# Fitting a minibinder to a DjlA N-terminal domain

How do you grip a protein surface where greasy side chains sit right beside charged ones? Covering the hydrocarbon releases water, which is favorable, but covering a charge is costly unless a partner is supplied. That was the problem posed by our target, a co-chaperone DjlA N-terminal domain-containing protein from Cytophagales.

Here is the target's sequence: MSQKEKSLAHFQNLYLLAMADDKLEIEEKIFLTEITRKLGLSLEDVSPVIDNYKNLDMVIPETNEQRLHQLKDLVRMMVIDAQIHDDEYTICLRFAEKYGFSQGTLEGLIDQVIKEEKMN

And here is the starting minibinder, 75 residues long: NMTADGAFEFALLVKMTMPPIRENGMSDAEIKRSARQLAERFKELSGGSEEDFYRYVEENREQFPLLADLLERFR

In silico complex, binder last:
Amino acid sequence: MSQKEKSLAHFQNLYLLAMADDKLEIEEKIFLTEITRKLGLSLEDVSPVIDNYKNLDMVIPETNEQRLHQLKDLVRMMVIDAQIHDDEYTICLRFAEKYGFSQGTLEGLIDQVIKEEKMN
Amino acid sequence: NMTADGAFEFALLVKMTMPPIRENGMSDAEIKRSARQLAERFKELSGGSEEDFYRYVEENREQFPLLADLLERFR
């Protein structure tokens, strides 16, 4: 996959998690705008994902390094408003398992991210 | 005083906010809440005022046609 295709897949996975209940909170929108800029994606690049997310599925990253990096971003978004919604946790766990990580690894990342945010 | 990065982030925020309106049939209360959130983020990104928000959206109506129309209802 090209670098652009990898970046779009990362945005797609984040968007699917954020839209788990078909609603997008302002904190999640802001996080997504920052990630899109960091990934070097344009509005035209991400618009098809935003417009058609209900027809899209997760894209499993090729390497374990990419999977872990993306899983941490998924966790950051899931906990961004200090509420963990059951729908988002269920989907985030599905991402972790598809990436080849245990639920225990996911729980450890959640604890790590929450600790990082509270130390700010 | 919006930077290029700020303008990009605002435009994407509007894109993620406006497209669900047609599909979901947002109430007037939901529309007003979304408009307030966009205005607050605009002020954070630009350092400007709420009046600067309305002016920016109108000056860029070609980019934000739905938002511009909605804001006319509330001015």

Every structure and binding effect I'll describe was computed by a predictive model, and none was measured.

The binder presented its first two helices to a mostly helical site. Along the first, Phe8, Leu12 and Met16 lay against the target, with the charged Glu9 and Lys15 alongside. The second contributed Gln37 and Arg41. A script chose the substitutions, and each candidate was compared with the parent sequence, meaning the best design up to that point.

## p.Asp5Trp and p.Gln37Val

The candidate with p.Asp5Trp and p.Gln37Val was annotated as affinity-lowering in the prediction, so the parent sequence stayed. Early in the binder's first helix, tryptophan rested on target Arg37, as aspartate had. In the second, valine took over glutamine's contact with target Ile26. The added hydrocarbon found no new partners, and the contacts didn't explain the decline.

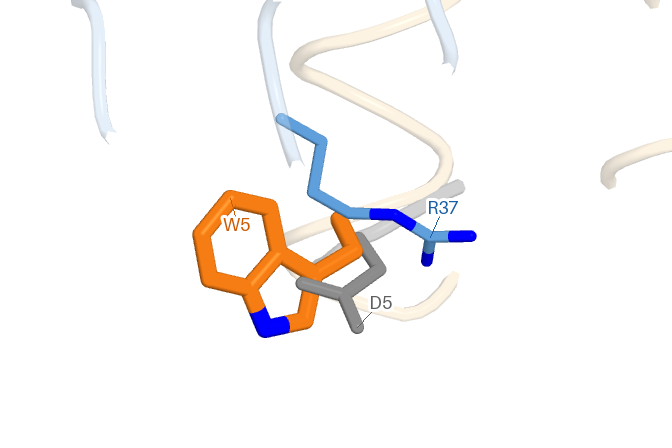
Here is p.Asp5Trp beside target Arg37, with the old side chain gray, the new one orange and the target's residues blue. In every panel, a dashed line is a polar contact in that particular model; the text counts only contacts that most of the models share.

## p.Ser34Glu

Assuming the binder acquired p.Ser34Glu, the complex was expected to be more stable, and this became the parent sequence. Serine, in the second helix, had made no lasting contact. The longer, negatively charged glutamate formed a salt bridge with target Lys29, the likely source of the gain. Meanwhile, binder Leu13 shifted from target Ile26 toward Ile30 and Thr33, and binder Glu9 moved clear of the target's own Glu34.

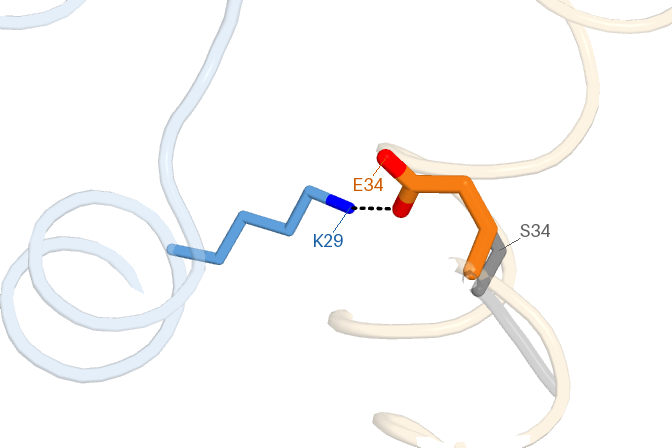
This is p.Ser34Glu with target Lys29.

## p.Met16Ile and p.Gln37Glu

My read on the prediction for p.Met16Ile with p.Gln37Glu was a probable loss in affinity, and neither was kept. Binder Met16 had nestled among target Tyr15, Leu24, Lys29, Leu32 and Ile50. Isoleucine, shorter and branched, no longer reached Ile50. Binder Glu37 still touched target Ile26, but brought a charge to that nonpolar neighbor. Either could have outweighed a new hydrogen bond from binder Asn24 to the backbone of target Asp22.

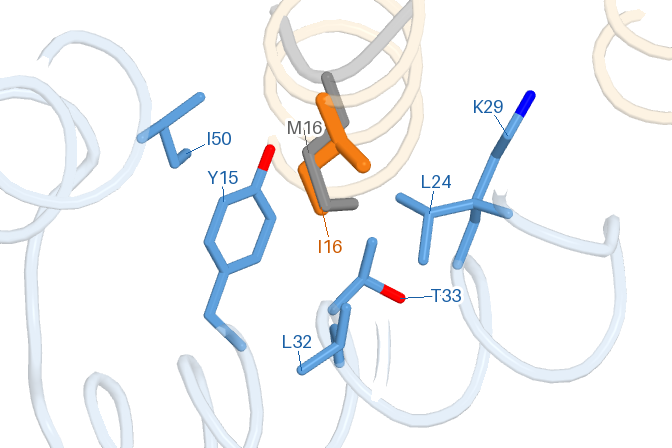
Here p.Met16Ile appears among target Tyr15, Leu24, Lys29, Leu32 and Ile50.

## p.Glu34Thr and p.Arg41Gln

The model said p.Glu34Thr with p.Arg41Gln greatly weakened the interface, so the parent sequence stood. Threonine, short and neutral, gave up the salt bridge to target Lys29. Farther along the second helix, glutamine preserved arginine's contact with target Ile30, though binder Leu13 lost touch with that residue. I suspected the missing charge pair, but the substitutions weren't tested separately.

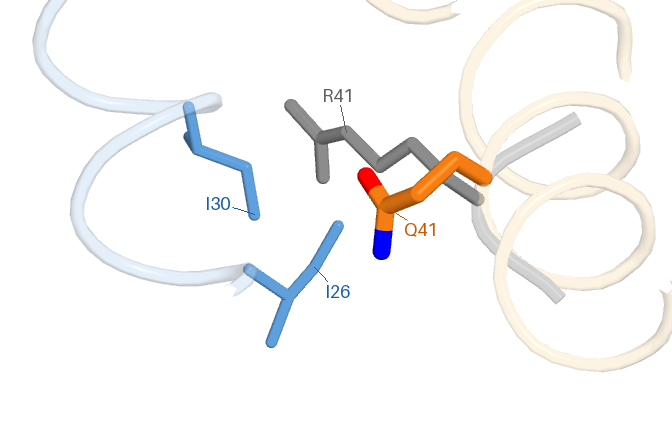
This view shows p.Arg41Gln near target Ile26 and Ile30.

## p.Glu9Asp and p.Lys15Glu

What p.Glu9Asp and p.Lys15Glu did to predicted binding was leave it about as it was, and they weren't adopted. Binder Asp9 maintained the contact with target Thr33 and the salt bridge to Arg37. Binder Glu15 traded lysine's packing and its bridge to target Asp51 for a hydrogen bond to Ser47. That put like charges together, and the contacts didn't make clear why it was tolerated.

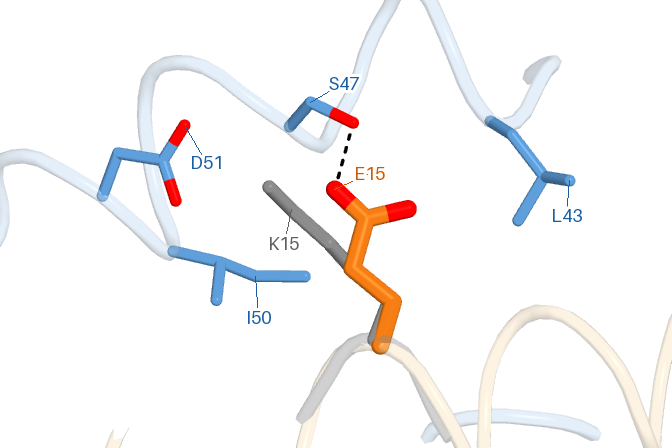
Here is p.Lys15Glu with target Leu43, Ser47, Ile50 and Asp51.

## p.Glu9Ser

Predicted binding with p.Glu9Ser held, and the parent sequence was unchanged. Serine only grazed target Thr33 and lost the salt bridge to target Arg37. That bridge apparently contributed little, perhaps because water competed well for both charges.

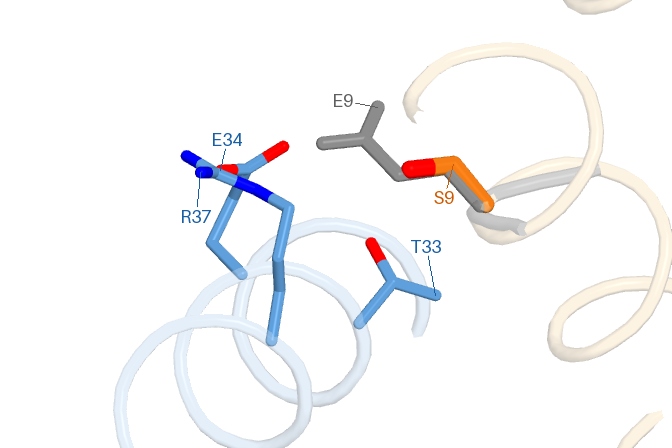
This is p.Glu9Ser near target Thr33, Glu34 and Arg37.

## p.Leu13Ile and p.Lys15Arg

The variant carrying p.Leu13Ile and p.Lys15Arg was annotated as affinity-enhancing by the model, and became the parent sequence. In the first helix, isoleucine stayed against target Lys29 and Thr33 but released Ile30. Arginine, with its broad, hydrogen-donating tip, retained the bridge to target Asp51 and hydrogen-bonded to Ser47, while leaving Ile50. Binder Glu9 lost its bridge to target Arg37. This candidate alone couldn't tell us which substitution helped.

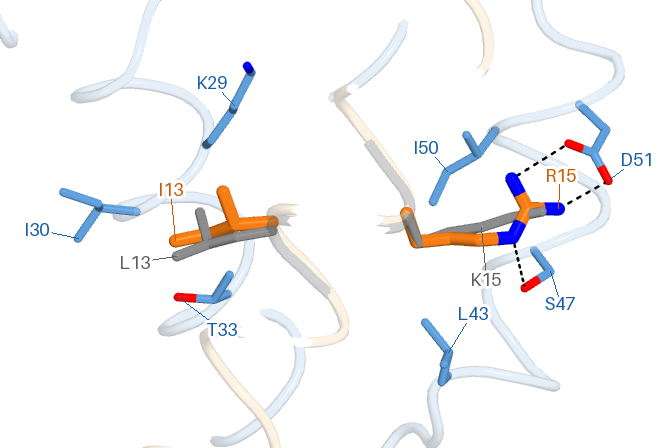
Here p.Leu13Ile and p.Lys15Arg appear with target Lys29, Thr33, Ser47 and Asp51.

## p.Met16Tyr and p.Gln37Tyr

With p.Met16Tyr and p.Gln37Tyr, the complex was expected to be far less stable, and both were dropped. The model couldn't place the binder reliably, so there were no new contacts to interpret. A rigid ring may have been too bulky where flexible Met16 had fitted, though the tyrosine replacing Gln37 beside target Ile26 could also have been responsible.

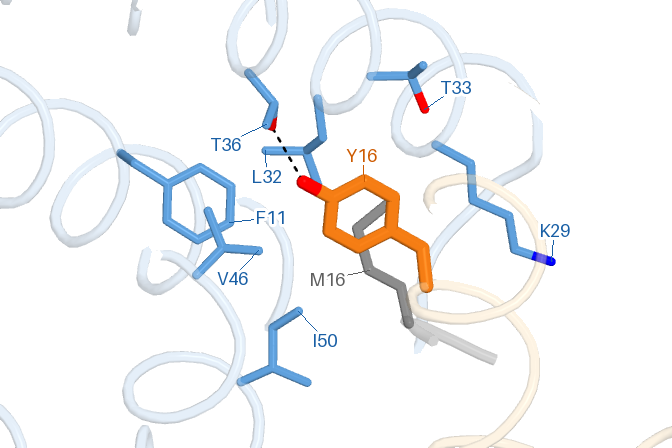
This view shows p.Met16Tyr with target Phe11, Lys29, Leu32, Val46 and Ile50.

## p.Met16Ser and p.Glu34Gln

For p.Met16Ser with p.Glu34Gln, I read the prediction as a large loss in affinity, and the parent sequence remained. Small, polar serine merely brushed the pocket methionine had filled. Glutamine still reached target Lys29, but offered a neutral hydrogen bond in place of a salt bridge. Lost packing and lost charge plausibly both mattered.

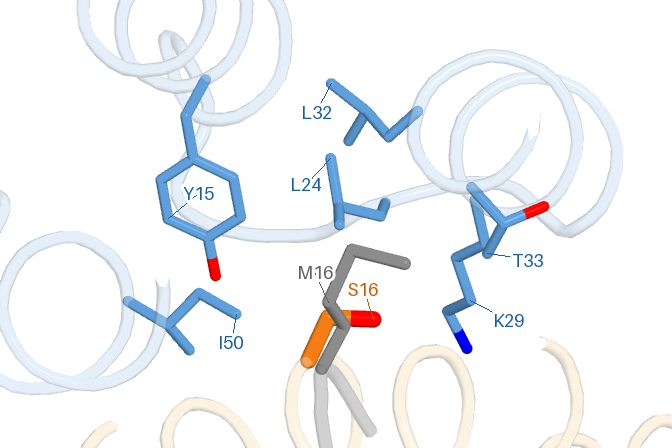
Here is p.Met16Ser among target Tyr15, Leu24, Lys29, Leu32 and Ile50.

## p.Phe8Gln and p.Glu34Leu

According to the model, p.Phe8Gln with p.Glu34Leu weakened the interface, so neither went forward. The binder's phenylalanine ring had lain against target Thr36, Arg37 and Ser42, whereas glutamine only skimmed Leu41, Ser42 and Leu43. Binder Leu34 hardly met target Lys29 and had no charge to offer it. A new hydrogen bond from binder Glu9 to target Thr33 evidently didn't compensate.

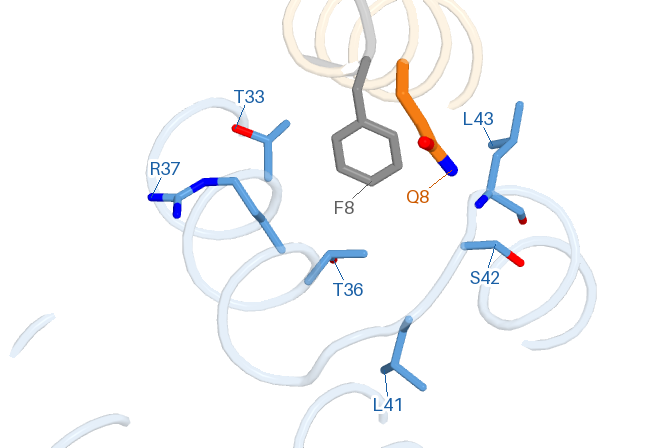
This is p.Phe8Gln with target Thr36, Arg37, Leu41, Ser42 and Leu43.

## p.Phe8Tyr and p.Arg15Glu

What p.Phe8Tyr and p.Arg15Glu did to computed binding was weaken it, and we kept the parent sequence. Tyrosine hydrogen-bonded to the backbone of target Leu41 but left Thr36. Glutamate lay against target Leu43 and Ile50, with its charge near Asp51. Repulsion was a tempting explanation, but binder Glu15 had been tolerated earlier in another background, so I couldn't blame it alone.

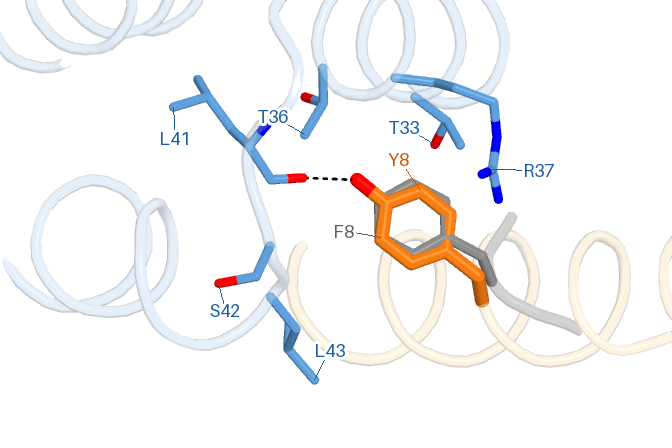
Here p.Phe8Tyr appears near target Thr36, Arg37, Leu41 and Ser42.

## p.Arg15Lys

Modelled binding with p.Arg15Lys held steady, and arginine stayed. Lysine also bridged to target Asp51, and it replaced the Ser47 hydrogen bond with packing against Ser47 and Ile50. Either long, positive side chain seemed to serve. Because this reversal left binder Ile13 in place, it suggested that p.Leu13Ile had supplied much of that pair's earlier gain, for reasons the contacts didn't reveal.

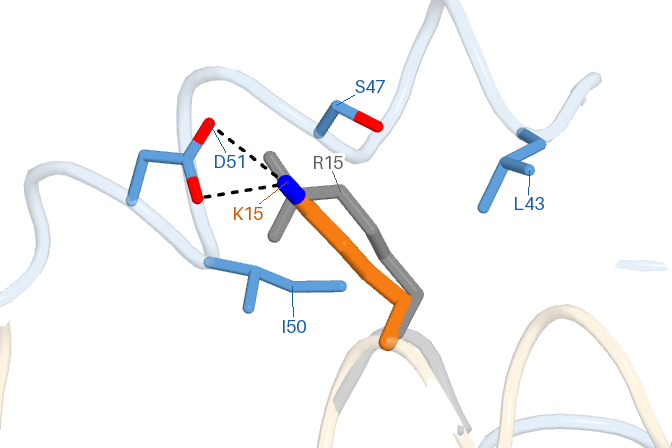
This view shows p.Arg15Lys with target Leu43, Ser47, Ile50 and Asp51.

## p.Glu9Trp and p.Met16Trp

The candidate with p.Glu9Trp and p.Met16Trp was annotated as strongly affinity-lowering in the prediction, and was set aside. No trustworthy arrangement of the complex emerged. Binder Glu9 had sat against target Thr33, and Met16 in its pocket. Tryptophan could have crowded either place, although the result echoed the candidate with tyrosine at binder position 16.

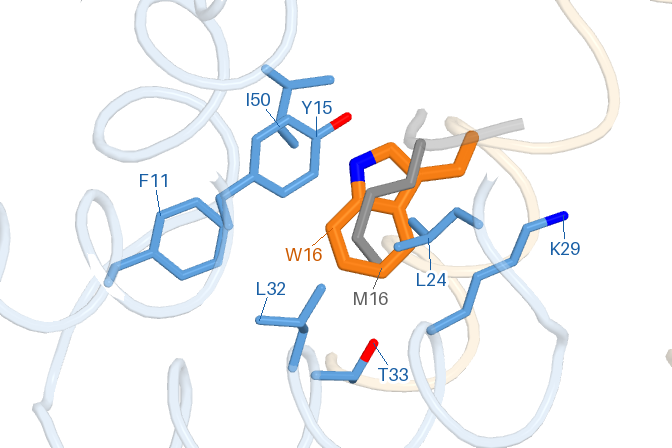
Here is p.Met16Trp among target Phe11, Tyr15, Leu24, Leu32 and Ile50.

## p.Asn24Trp and p.Gln37Tyr

Once the binder acquired p.Asn24Trp and p.Gln37Tyr, the complex was predicted to be much less stable, so the parent sequence stayed. At the far end of the first helix, asparagine had just grazed target Asp22, and tryptophan now lay against both Asp22 and Met19. Binder Tyr37, however, lost glutamine's contact with target Ile26. Covering an acidic group with a ring may have been costly, as may that lost packing.

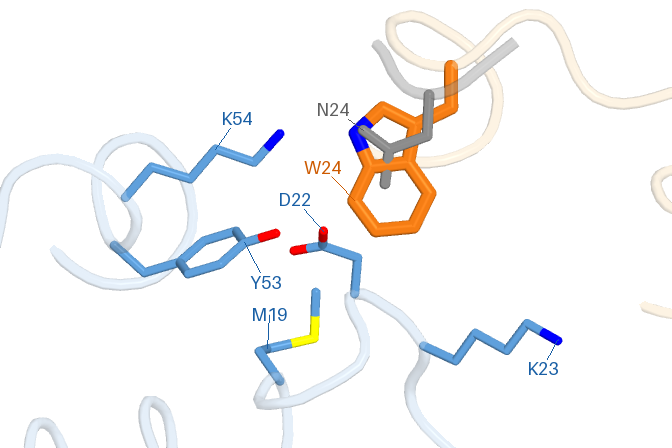
This is p.Asn24Trp near target Met19, Asp22, Tyr53 and Lys54.

## p.Glu34Leu and p.Arg41Glu

My reading of the model on p.Glu34Leu with p.Arg41Glu was a probable steep drop in affinity, and neither was retained. Leucine made no lasting contact, leaving target Lys29 without its salt bridge. Binder Glu41 touched target Ile26 and Ile30, while binder Gln37 slipped off Ile26. Once again, removing the binder's Glu34 accompanied a decline.

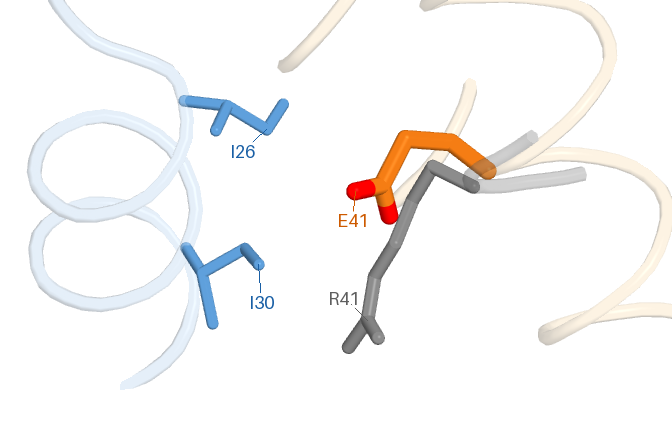
Here p.Arg41Glu appears beside target Ile26 and Ile30.

## p.Glu9Tyr and p.Arg15Asn

The model said p.Glu9Tyr with p.Arg15Asn weakened the interface severely, and the parent sequence stood. Tyrosine spread across target Thr33, Glu34 and Arg37. The short asparagine lost the bonds to target Ser47 and Asp51 and made only glancing contacts. Too little reach at binder position 15, too much bulk at position 9, or both could have explained it.

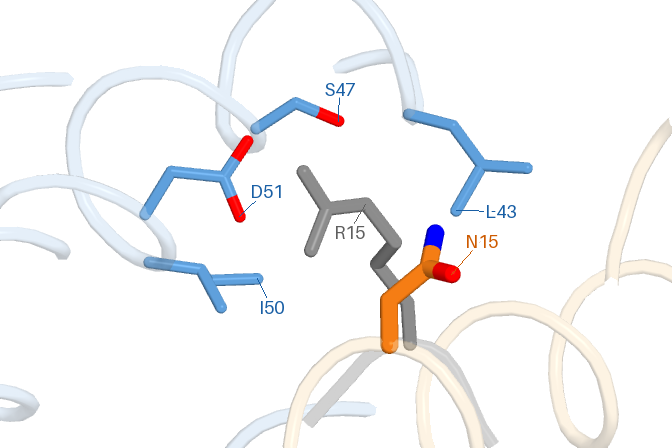
This view shows p.Arg15Asn with target Leu43, Ser47, Ile50 and Asp51.

## p.Phe8Asp and p.Pro20Arg

What p.Phe8Asp and p.Pro20Arg did to predicted binding was leave it roughly unchanged, and they weren't carried forward. Aspartate abandoned the ring's contacts with the target. Arginine, replacing a first-helix proline that had no regular partner, lightly touched target Met19. Either binder Phe8 was dispensable or removing a helix-disrupting proline offset its loss, and the contacts couldn't settle which.

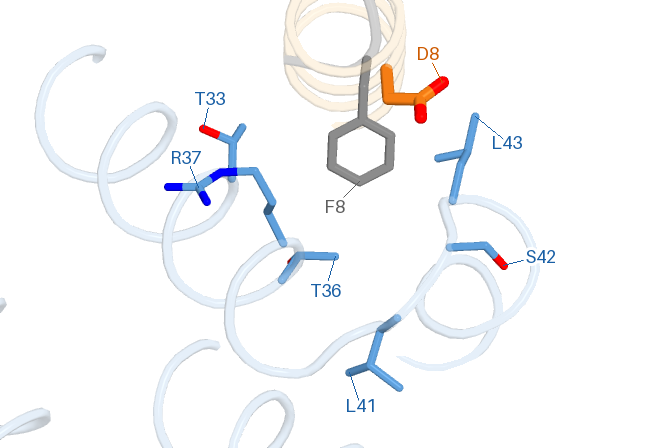
Here is p.Phe8Asp near target Thr36, Arg37, Ser42 and Leu43.

## p.Pro19Ala and p.Glu23Gln

Predicted binding with p.Pro19Ala and p.Glu23Gln improved, giving a new parent sequence. Alanine, like proline, only brushed the target, but it may have relaxed the first helix. Where glutamate had found no partner, glutamine hydrogen-bonded to the backbone of target Ile50 and Asp51 and leaned on Tyr53. Its amide could donate hydrogen bonds, which a carboxylate cannot. Binder Asn24 also gained hydrogen bonds to target Tyr53 and Lys54, and binder Pro20 settled against target Met19. The credit belonged to the pair.

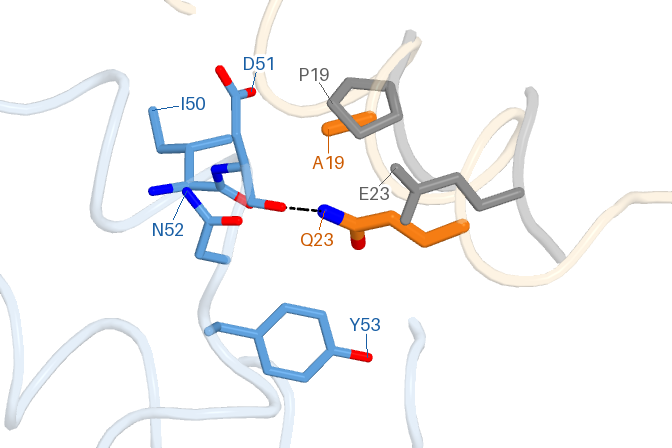
Here p.Pro19Ala and p.Glu23Gln appear with target Ile50, Asp51, Asn52 and Tyr53.

## What this target wants from a binder

The best design combined p.Leu13Ile, p.Lys15Arg, p.Pro19Ala, p.Glu23Gln and p.Ser34Glu. It was predicted to bind far better than the starting design, with a confidently modelled interface.

Here is its sequence: NMTADGAFEFALIVRMTMAPIRQNGMSDAEIKREARQLAERFKELSGGSEEDFYRYVEENREQFPLLADLLERFR

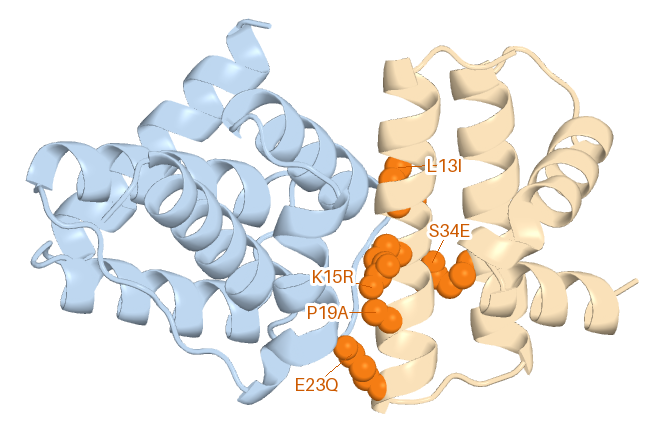
This is the whole final complex, with the target pale blue, the binder pale orange and the side chains that differ from the start as orange spheres.

So what did the predictions favor? At the center, they favored a flexible, nonpolar methionine at binder position 16, flanked by Ile13 and by Leu12, which lay against target Thr33, Thr36 and Leu43 and was never varied. The clearest evidence was for glutamate at binder position 34, paired with target Lys29, which binder Thr17 also hydrogen-bonded.

Toward the end of the first helix, they favored Ala19 together with Gln23, with the amides of Gln23 and Asn24 bonding to the target around Ile50 to Lys54. Arginine or lysine suited binder position 15, opposite target Asp51, though that charge wasn't always essential. Binder Gln37 and Arg41 covered target Ile26 and Ile30, and binder Glu30 bridged to target Lys23. Binder position 9 accepted small polar residues, while the need for Phe8 remained uncertain.

As for what to avoid, the predictions went against every candidate that replaced binder Met16, Glu34 or Gln37, or put a large ring at position 9. Those changes always came in pairs, so take them as warnings whose individual costs remain unknown.